# Tuning a nanobody against a Nitrospira PilZ domain-containing protein

The target, a PilZ domain-containing protein from Nitrospira: MVPMAHGRNVSRVTVTADVILFSILTRESAEGTLVDISRKGVRLTTDQSFRRDQKLALNLTLPWDKPPIDVLLAAVKWARGNQIGVEFIDLEEDNQVLLNTFLQSCGKL

The starting binder, a 122-residue nanobody: QVQLQESGGGLVQAGGSLRLSCAASGTISRINIRGWYRQAPGKEREFVATITRSGIANYADSVKGRFTISRDNAKNTVYLQMNSLKPEDTAVYYCAVIDFGSLWGGRFKDYWGQGTQVTVSS

Predicted structure:
Amino acid sequence: MVPMAHGRNVSRVTVTADVILFSILTRESAEGTLVDISRKGVRLTTDQSFRRDQKLALNLTLPWDKPPIDVLLAAVKWARGNQIGVEFIDLEEDNQVLLNTFLQSCGKL
Amino acid sequence: QVQLQESGGGLVQAGGSLRLSCAASGTISRINIRGWYRQAPGKEREFVATITRSGIANYADSVKGRFTISRDNAKNTVYLQMNSLKPEDTAVYYCAVIDFGSLWGGRFKDYWGQGTQVTVSS
Repeated sequence: MVPMAHGRNVSRVTVTADVILFSILTRESAEGTLVDISRKGVRLTTDQSFRRDQKLALNLTLPWDKPPIDVLLAAVKWARGNQIGVEFIDLEEDNQVLLNTFLQSCGKL
Repeated sequence: QVQLQESGGGLVQAGGSLRLSCAASGTISRINIRGWYRQAPGKEREFVATITRSGIANYADSVKGRFTISRDNAKNTVYLQMNSLKPEDTAVYYCAVIDFGSLWGGRFKDYWGQGTQVTVSS
């Protein structure tokens, strides 16, 4: 069993989960699928095109029995084909606790 | 339902200032984003500014340095301070709310005000 973190570094957890994306600029929503997630961001697939530095809100429905995680503000860091990397900017305390708990449950393997 | 009421629009000369207000009533979840968008005649509605519940702001490039969005949680009100106004800022300004509380099995709730006219004369 290989830990998800190596030393002091936290690596990404591979997970398939539903994401709702909301573009702050256009006020359009889109659906996506998580590929991986860390405490700092997500990589996901989506049919909609996004640009670097585009601002989003995110709703992440992780594969467990707890409420979805809401990210109030995030930025697209890269886009390649139908994949984007998104960095969290505003993740409120309650949602940060949920995310940390999920990651911890995966990283203990 | 959420009701949004904009105020503070009007006629101002270029270089002047206006402060828009948007009071919200009704049920909004504790997790929301408030914002301002504008629409000039014959143009599409465009993003101006948003502010998260925790106070992090995001601005369109065309208004950065001139406009400031803020919020007063006690009054359930957001403000848009508009300085150094230009004729190009002439538009109807709309207050908006994105309400995440409805997302647990669905989509964002997206609420709009009726708009307030801002006219900047040269």

The site lies mostly on the target's strands. Target I20, F22, A57 and L72 offer nonpolar surface, as do its loop residues I24 and L25, while target R27, K55, D70, D90, E92 and D94 supply charges. Every structure and outcome here is computed, and none is measured.

Numbering is sequential along each chain and follows no antibody scheme. Target residues are always called so, and all others belong to the binder. Each mutant is made from, and compared with, the parent sequence, meaning the best design so far.

## The CDR loops across the target's strands

Problem: Would I31W, R53K and S54P make the binder better?

Solution: Probably not; it looks far worse. In the parent sequence, I31 rests on target D70 and L72, R53 forms a salt bridge with target E92, and S54 hydrogen-bonds to target D90. Proline has no hydroxyl for that bond, but the mutant cannot be placed reliably, so the cause is uncertain.

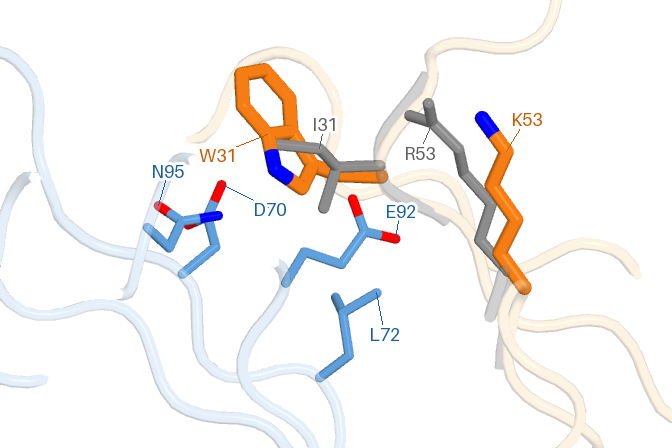
I31W and R53K, with old side chains gray, new ones orange, and target D70, L72, E92 and N95 blue. Here and below, any dashes link polar atoms that lie close in one sampled model; only those that persist from model to model count as bonds in the text.

Problem: Are I56M, F100G and F108I expected to enhance or reduce affinity?

Solution: They are expected to reduce it greatly, and no dependable complex emerges. F100 covers target A57, D70 and L72, F108 covers target I20 and F22, and I56 meets target D90. Removing both rings plausibly sacrifices too much nonpolar contact.

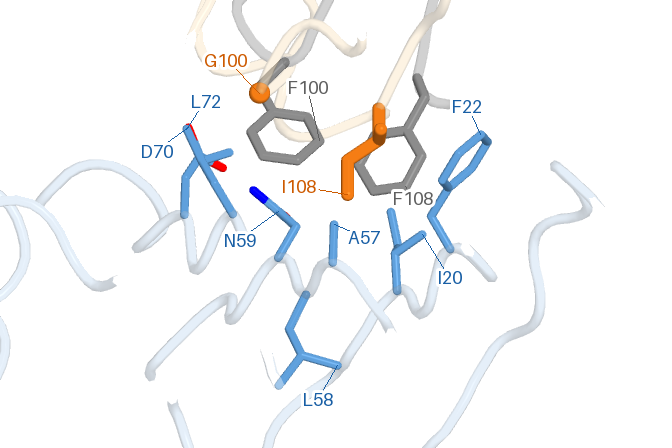
F108I and F100G with target I20, F22, A57, D70 and L72.

Problem: Would I56V, F100V and L103V change how the nanobody binds?

Solution: Yes, it is predicted to bind much more strongly, and this becomes the parent sequence. V56 still meets target D90, V100 keeps target A57 and D70, and V103 newly grazes target I20. Target L72 loses positions 31 and 100 but gains N32. Smaller nonpolar side chains may let the loops settle, though the contacts hardly explain so large a gain.

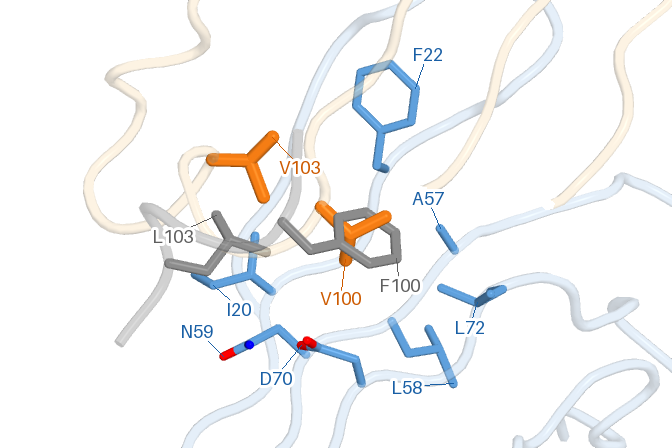
F100V and L103V with target I20, A57, D70 and L72.

Problem: Does the N32V, T50Q, G106D mutant hold the target more tightly?

Solution: Seemingly not; its modelled grip loosens sharply. V32 and Q50 keep their respective partners, target L72 and I24. Position 106 stops brushing target S29, S54 loses a hydrogen bond that the parent sequence makes to target E92, and R107 gains target I20. These modest shifts leave the drop largely unexplained.

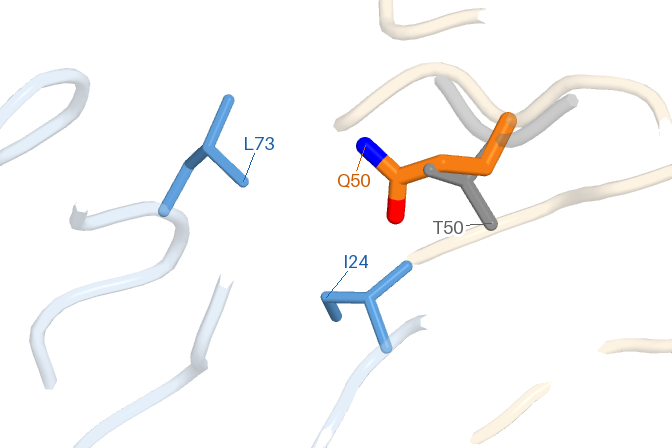
T50Q with target I24 and L73.

Problem: Would S54N, V56L and I98F improve the binder?

Solution: Probably not; it looks much worse, with no trustworthy placement. Beforehand, S54 bonds to target D90 and E92, V56 lies against target D90, and I98 against target F22. All three side chains grow, so crowding is a reasonable guess.

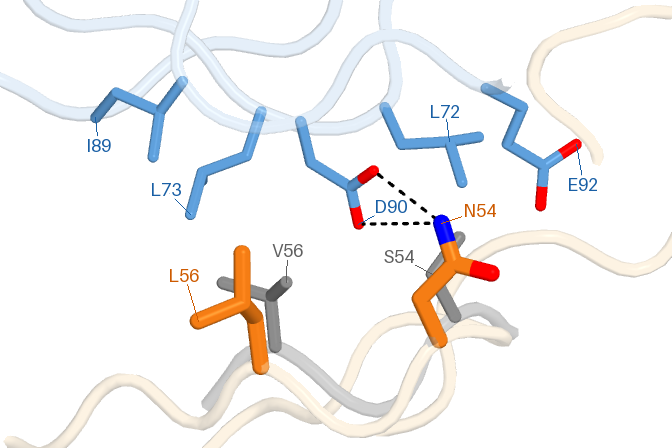
S54N and V56L with target L72, I89, D90 and E92.

Problem: Should I33Q, V100W and Y111Q raise or lower affinity?

Solution: They are expected to do neither, so the parent sequence stays. Q33 trades side-chain contact with target L72 for a hydrogen bond to its backbone, W100 spreads onto target L58 and N59, and position 111 still skims target R27. R53 adds contacts, while S54 loses target E92. A wider footprint need not improve the prediction.

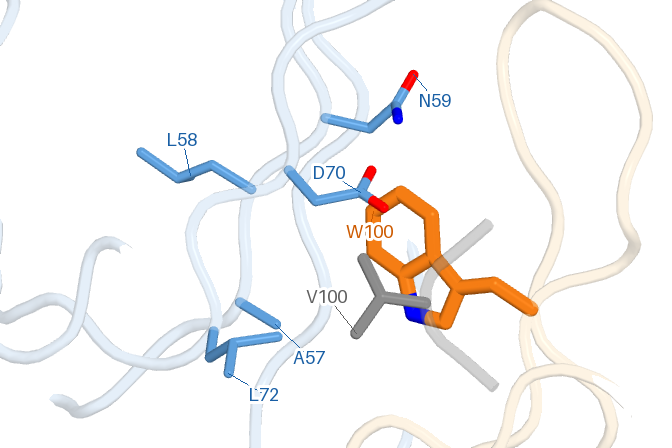
V100W with target A57, L58, N59 and D70.

Problem: Would N58G, I98L and V103M alter binding?

Solution: Yes, it is predicted to be far weaker. L98 keeps target F22, but G58 gives up target K55 and M103 leaves target I20. Those losses, or glycine's flexibility in CDR2, may be responsible.

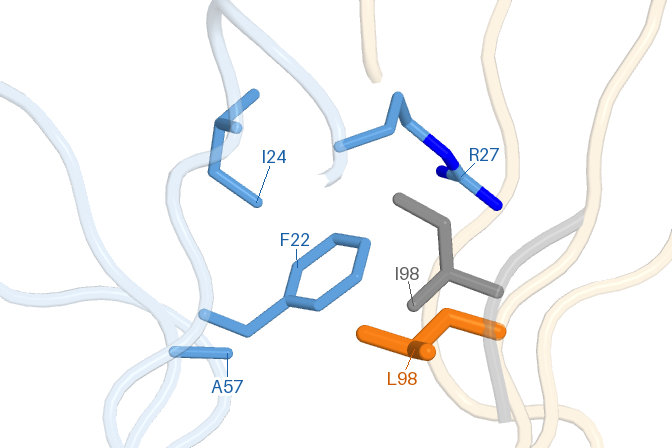
I98L with target F22, I24, R27 and A57.

## CDR2 and the surface around target D90

Problem: Does the I33Y, T52N, I98L mutant grip more tightly?

Solution: Seemingly not; its computed hold weakens. Y33 adds target I24 and A57 and bonds to the backbone of target L72, while L98 adds target R27. N52 keeps the hydrogen bond to target D90 but no longer nestles against it or target L72. N32 and S54 also lose contacts, and together the losses may outweigh the gains.

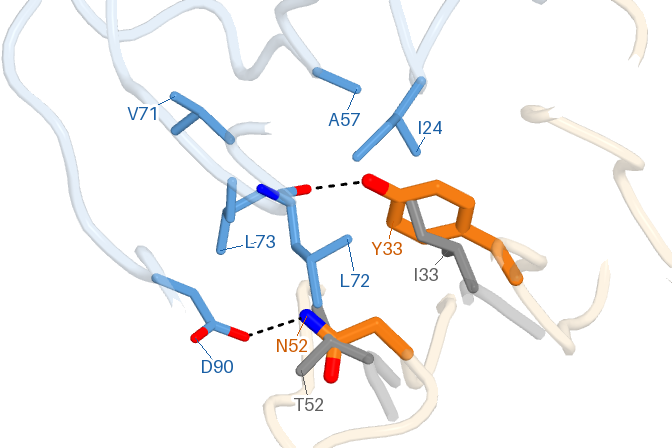
I33Y and T52N with target I24, A57, L72 and D90.

Problem: Would T52V, I98Y and G101H make a better binder?

Solution: Probably not; it looks far worse and finds no convincing fit. Valine mimics threonine's shape but lacks the hydroxyl that bonds to target D90. Added bulk at 98, beside target F22, or at 101, near target D70, could also hurt.

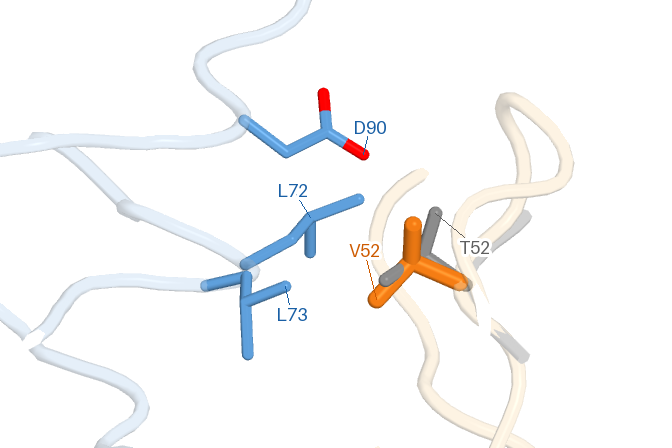
T52V with target L72, L73 and D90.

Problem: Are R53D, N58K and V100M likely to be affinity-enhancing or affinity-reducing?

Solution: They are expected to be strongly reducing. D53 puts a negative charge beside target E92, where there was a salt bridge, and K58 puts a positive one beside target K55. Repulsion probably outweighs the new contacts of K58 with target L73 and M100 with target L72.

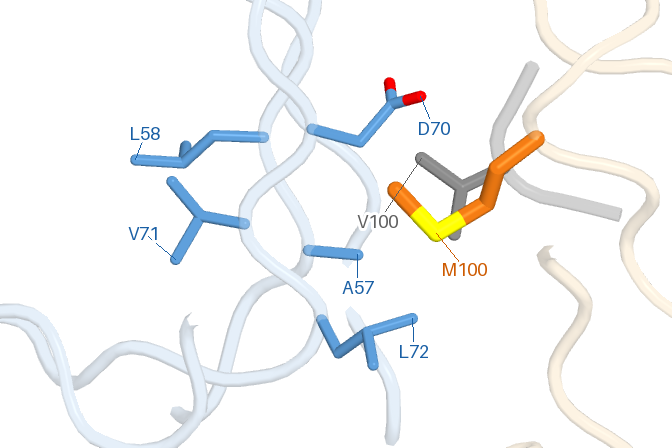
V100M with target A57, D70 and L72.

Problem: Would the nanobody bind any differently with T50N, S54T and F108L?

Solution: Yes, much more weakly by prediction. The edits alter T50 against target I24, the S54 bonds to target D90 and E92, and the F108 ring against target F22. With no reliable structure the culprit is unclear, but even conservative-looking edits can be costly together.

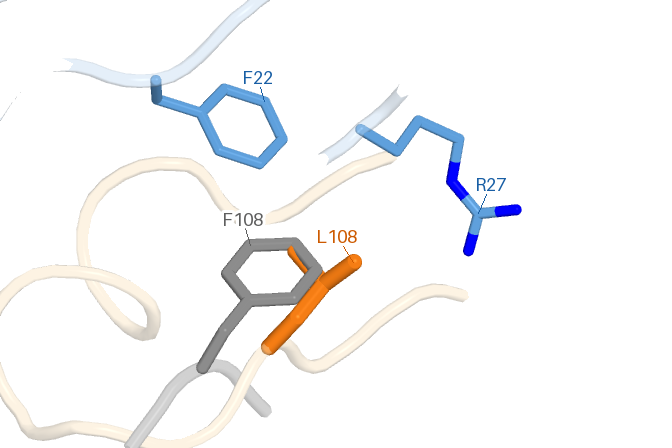
F108L with target F22 and R27.

Problem: Does the T52M, N58R, Y111E mutant hold on more firmly?

Solution: Seemingly not; its predicted grip is far looser and its position unresolved. Methionine cannot replace the T52 hydrogen bond to target D90, and R58 may repel target K55. Y111 only skims target R27, so it has little contact to lose.

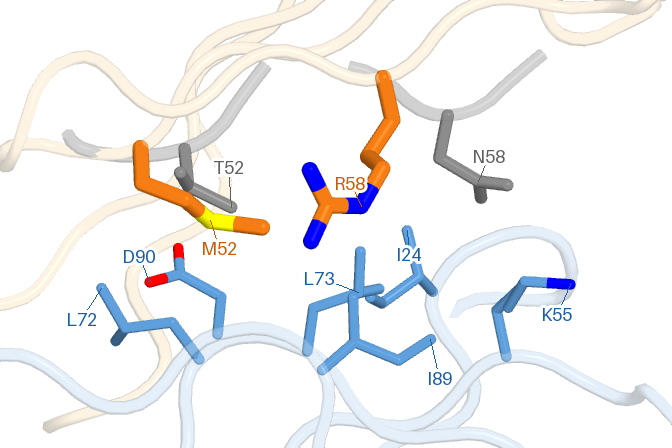
T52M and N58R with target K55, L72 and D90.

Problem: Would T50D, G105S and Y111H help?

Solution: Probably not; the mutant looks much worse and has no credible docking. T50 sits against target I24, where burying a charge would likely be costly. G105 and Y111 make little or no target contact, though editing them could reshape CDR3.

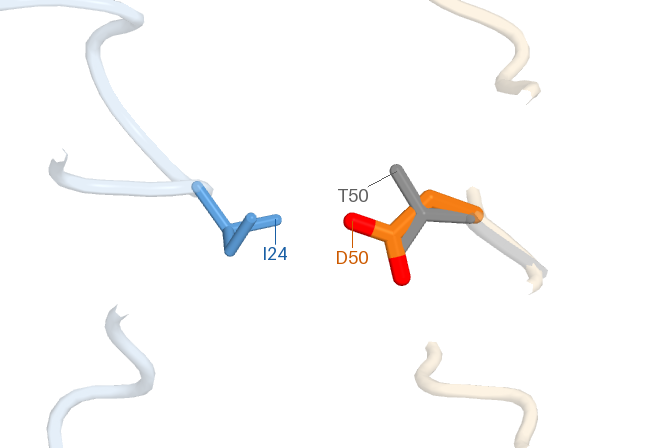
T50D, overlaid on the parent sequence's pose, with target I24.

Problem: Are T52I and I98F expected to strengthen or weaken binding?

Solution: They are expected to weaken it greatly, leaving no well-defined complex. Again the hydroxyl facing target D90 disappears while a ring arrives beside target F22. Either could be harmful, and this pair does not separate them.

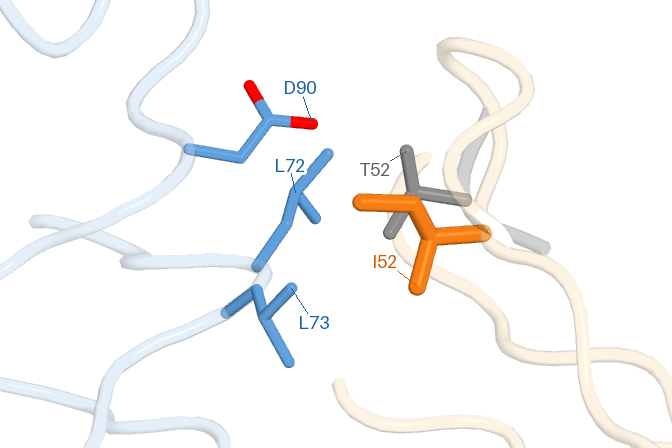
T52I with target L72, L73 and D90.

## CDR3 at target F22 and R27

Problem: Would I98P, G101R and D110S make any difference to binding?

Solution: Yes, it is computed to be far weaker, with no clear bound arrangement. S110 cannot keep the D110 salt bridge to target R27. Proline may also distort the backbone beside target F22, and R101 may not fit where glycine grazes target D70.

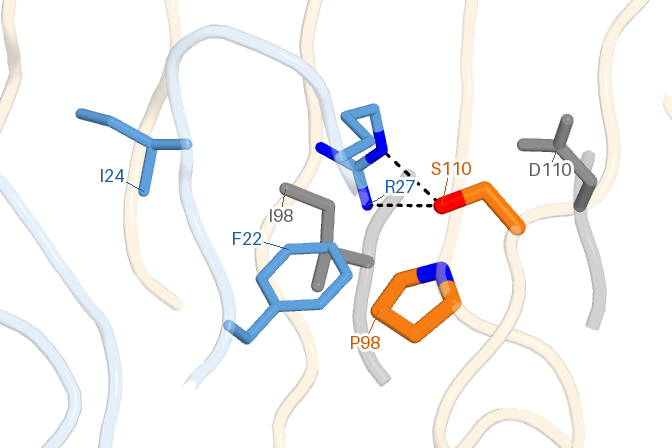
D110S and I98P with target F22, I24 and R27.

Problem: Does the V97G, I98Q, F108G mutant cling more tightly?

Solution: Seemingly not; its modelled hold slackens greatly and its placement is uncertain. I98 and F108 both press on target F22, so glutamine and glycine probably strip that ring of nonpolar partners. G97 may loosen the backbone that bonds to target R27.

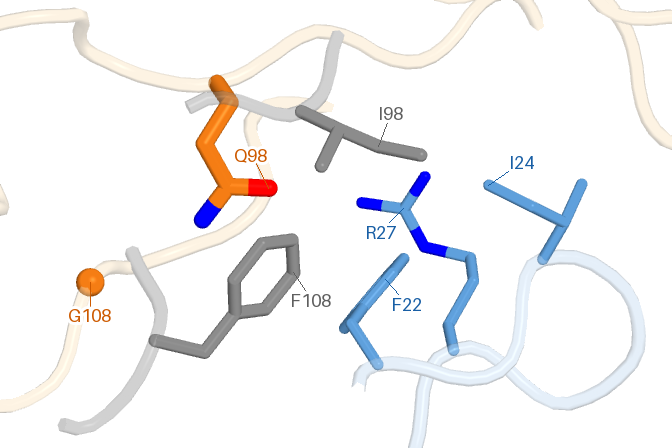
F108G and I98Q, overlaid on the parent sequence's pose, with target F22, I24 and R27.

## Around target L72 and the rim of the site

Problem: Would I31L, R53S and I98L make the binder better?

Solution: Probably yes, by a wide margin, and this becomes the parent sequence. Position 31, lately without a steady partner, now lies on target L72 and E92. S53 surrenders its salt bridge, but R30 forms bridges to target E92 and D94. N32 loses target L72, S54 loses target E92, and L98 keeps target F22. Since I98L also appears in two poorer mutants, the rearrangement around CDR1 seems the likelier benefit, though no edit is isolated.

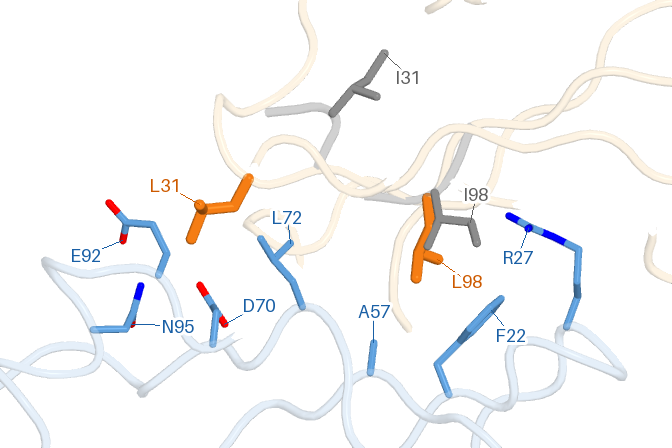
I98L and I31L with target F22, R27, L72 and E92.

Problem: Should T50A, V56I and R107L enhance or reduce affinity?

Solution: Neither is expected, and the edits are not kept. A50 retreats to a light touch on target I24, and L107 loses faint contacts with target I20 and S29. Meanwhile I56 adds target I89, T52 adds target L73 and F108 adds target A57, perhaps balancing the losses.

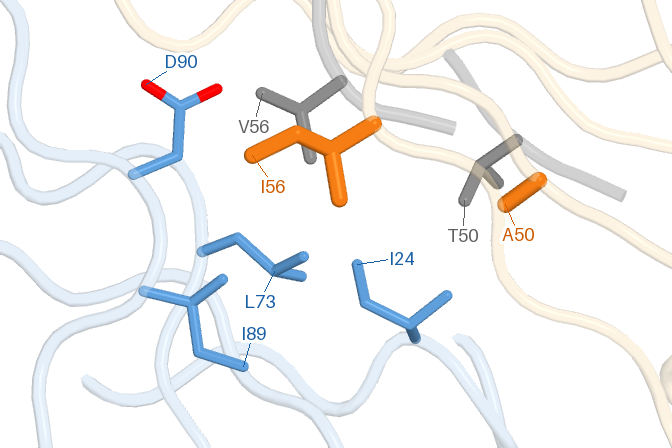
V56I and T50A with target I24, L73, I89 and D90.

Problem: Would I33V and W104E leave the nanobody binding any differently?

Solution: Yes, it is predicted to bind more strongly, and both edits are kept. V33 meets target L72 as isoleucine did, and position 104 has no steady partner before or after. F108 gains target A57, hinting that CDR3 settles differently, but the contacts give no clear explanation.

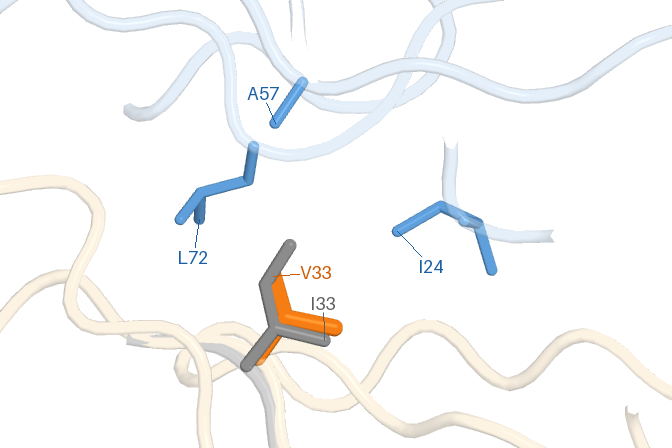
I33V with target I24, A57 and L72.

## The whole interface

The best design carries I31L, I33V, R53S, V56 in place of I56, I98L, F100V, L103V and W104E. It is predicted to be far better than the start, and its interface is modelled with confidence.

Its sequence: QVQLQESGGGLVQAGGSLRLSCAASGTISRLNVRGWYRQAPGKEREFVATITSSGVANYADSVKGRFTISRDNAKNTVYLQMNSLKPEDTAVYYCAVLDVGSVEGGRFKDYWGQGTQVTVSS

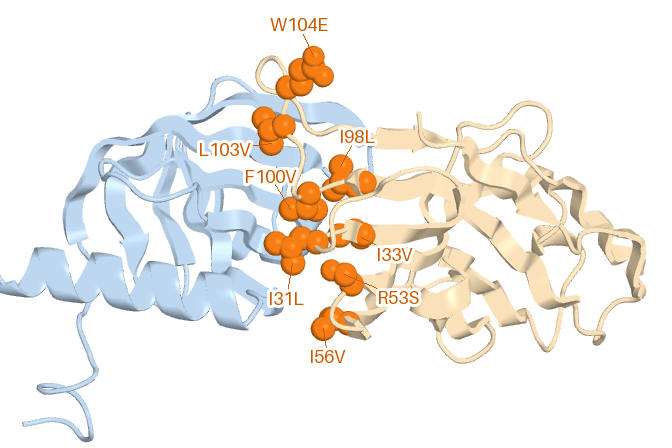
The whole complex, with the target pale blue, the binder pale orange and side chains that differ from the start as orange spheres.

Because edits come in groups, the preferences at each position are inferences. The predictions favor modest aliphatic side chains in the centre: L31, V33 and V100 around target L72, L98 on target F22, and V103 on target I20. They also favor keeping the F108 ring over target I20, F22 and A57. The unedited framework residues Y37, F47 and W112 cover target I24, L25 and R27.

At target D90, the predictions favor the small hydroxyl-bearing T52 and S54, with valine or isoleucine at 56. Every mutant that replaces T52 or S54 fares worse. Complementary charges complete the site, with R30 facing target E92 and D94, and D110 facing target R27.

The predictions disfavor like charges beside target E92 or K55, larger polar or acidic residues at 50, aromatics at 98, bulky replacements for G101, and glycine in place of side chains that cover the target's nonpolar surface.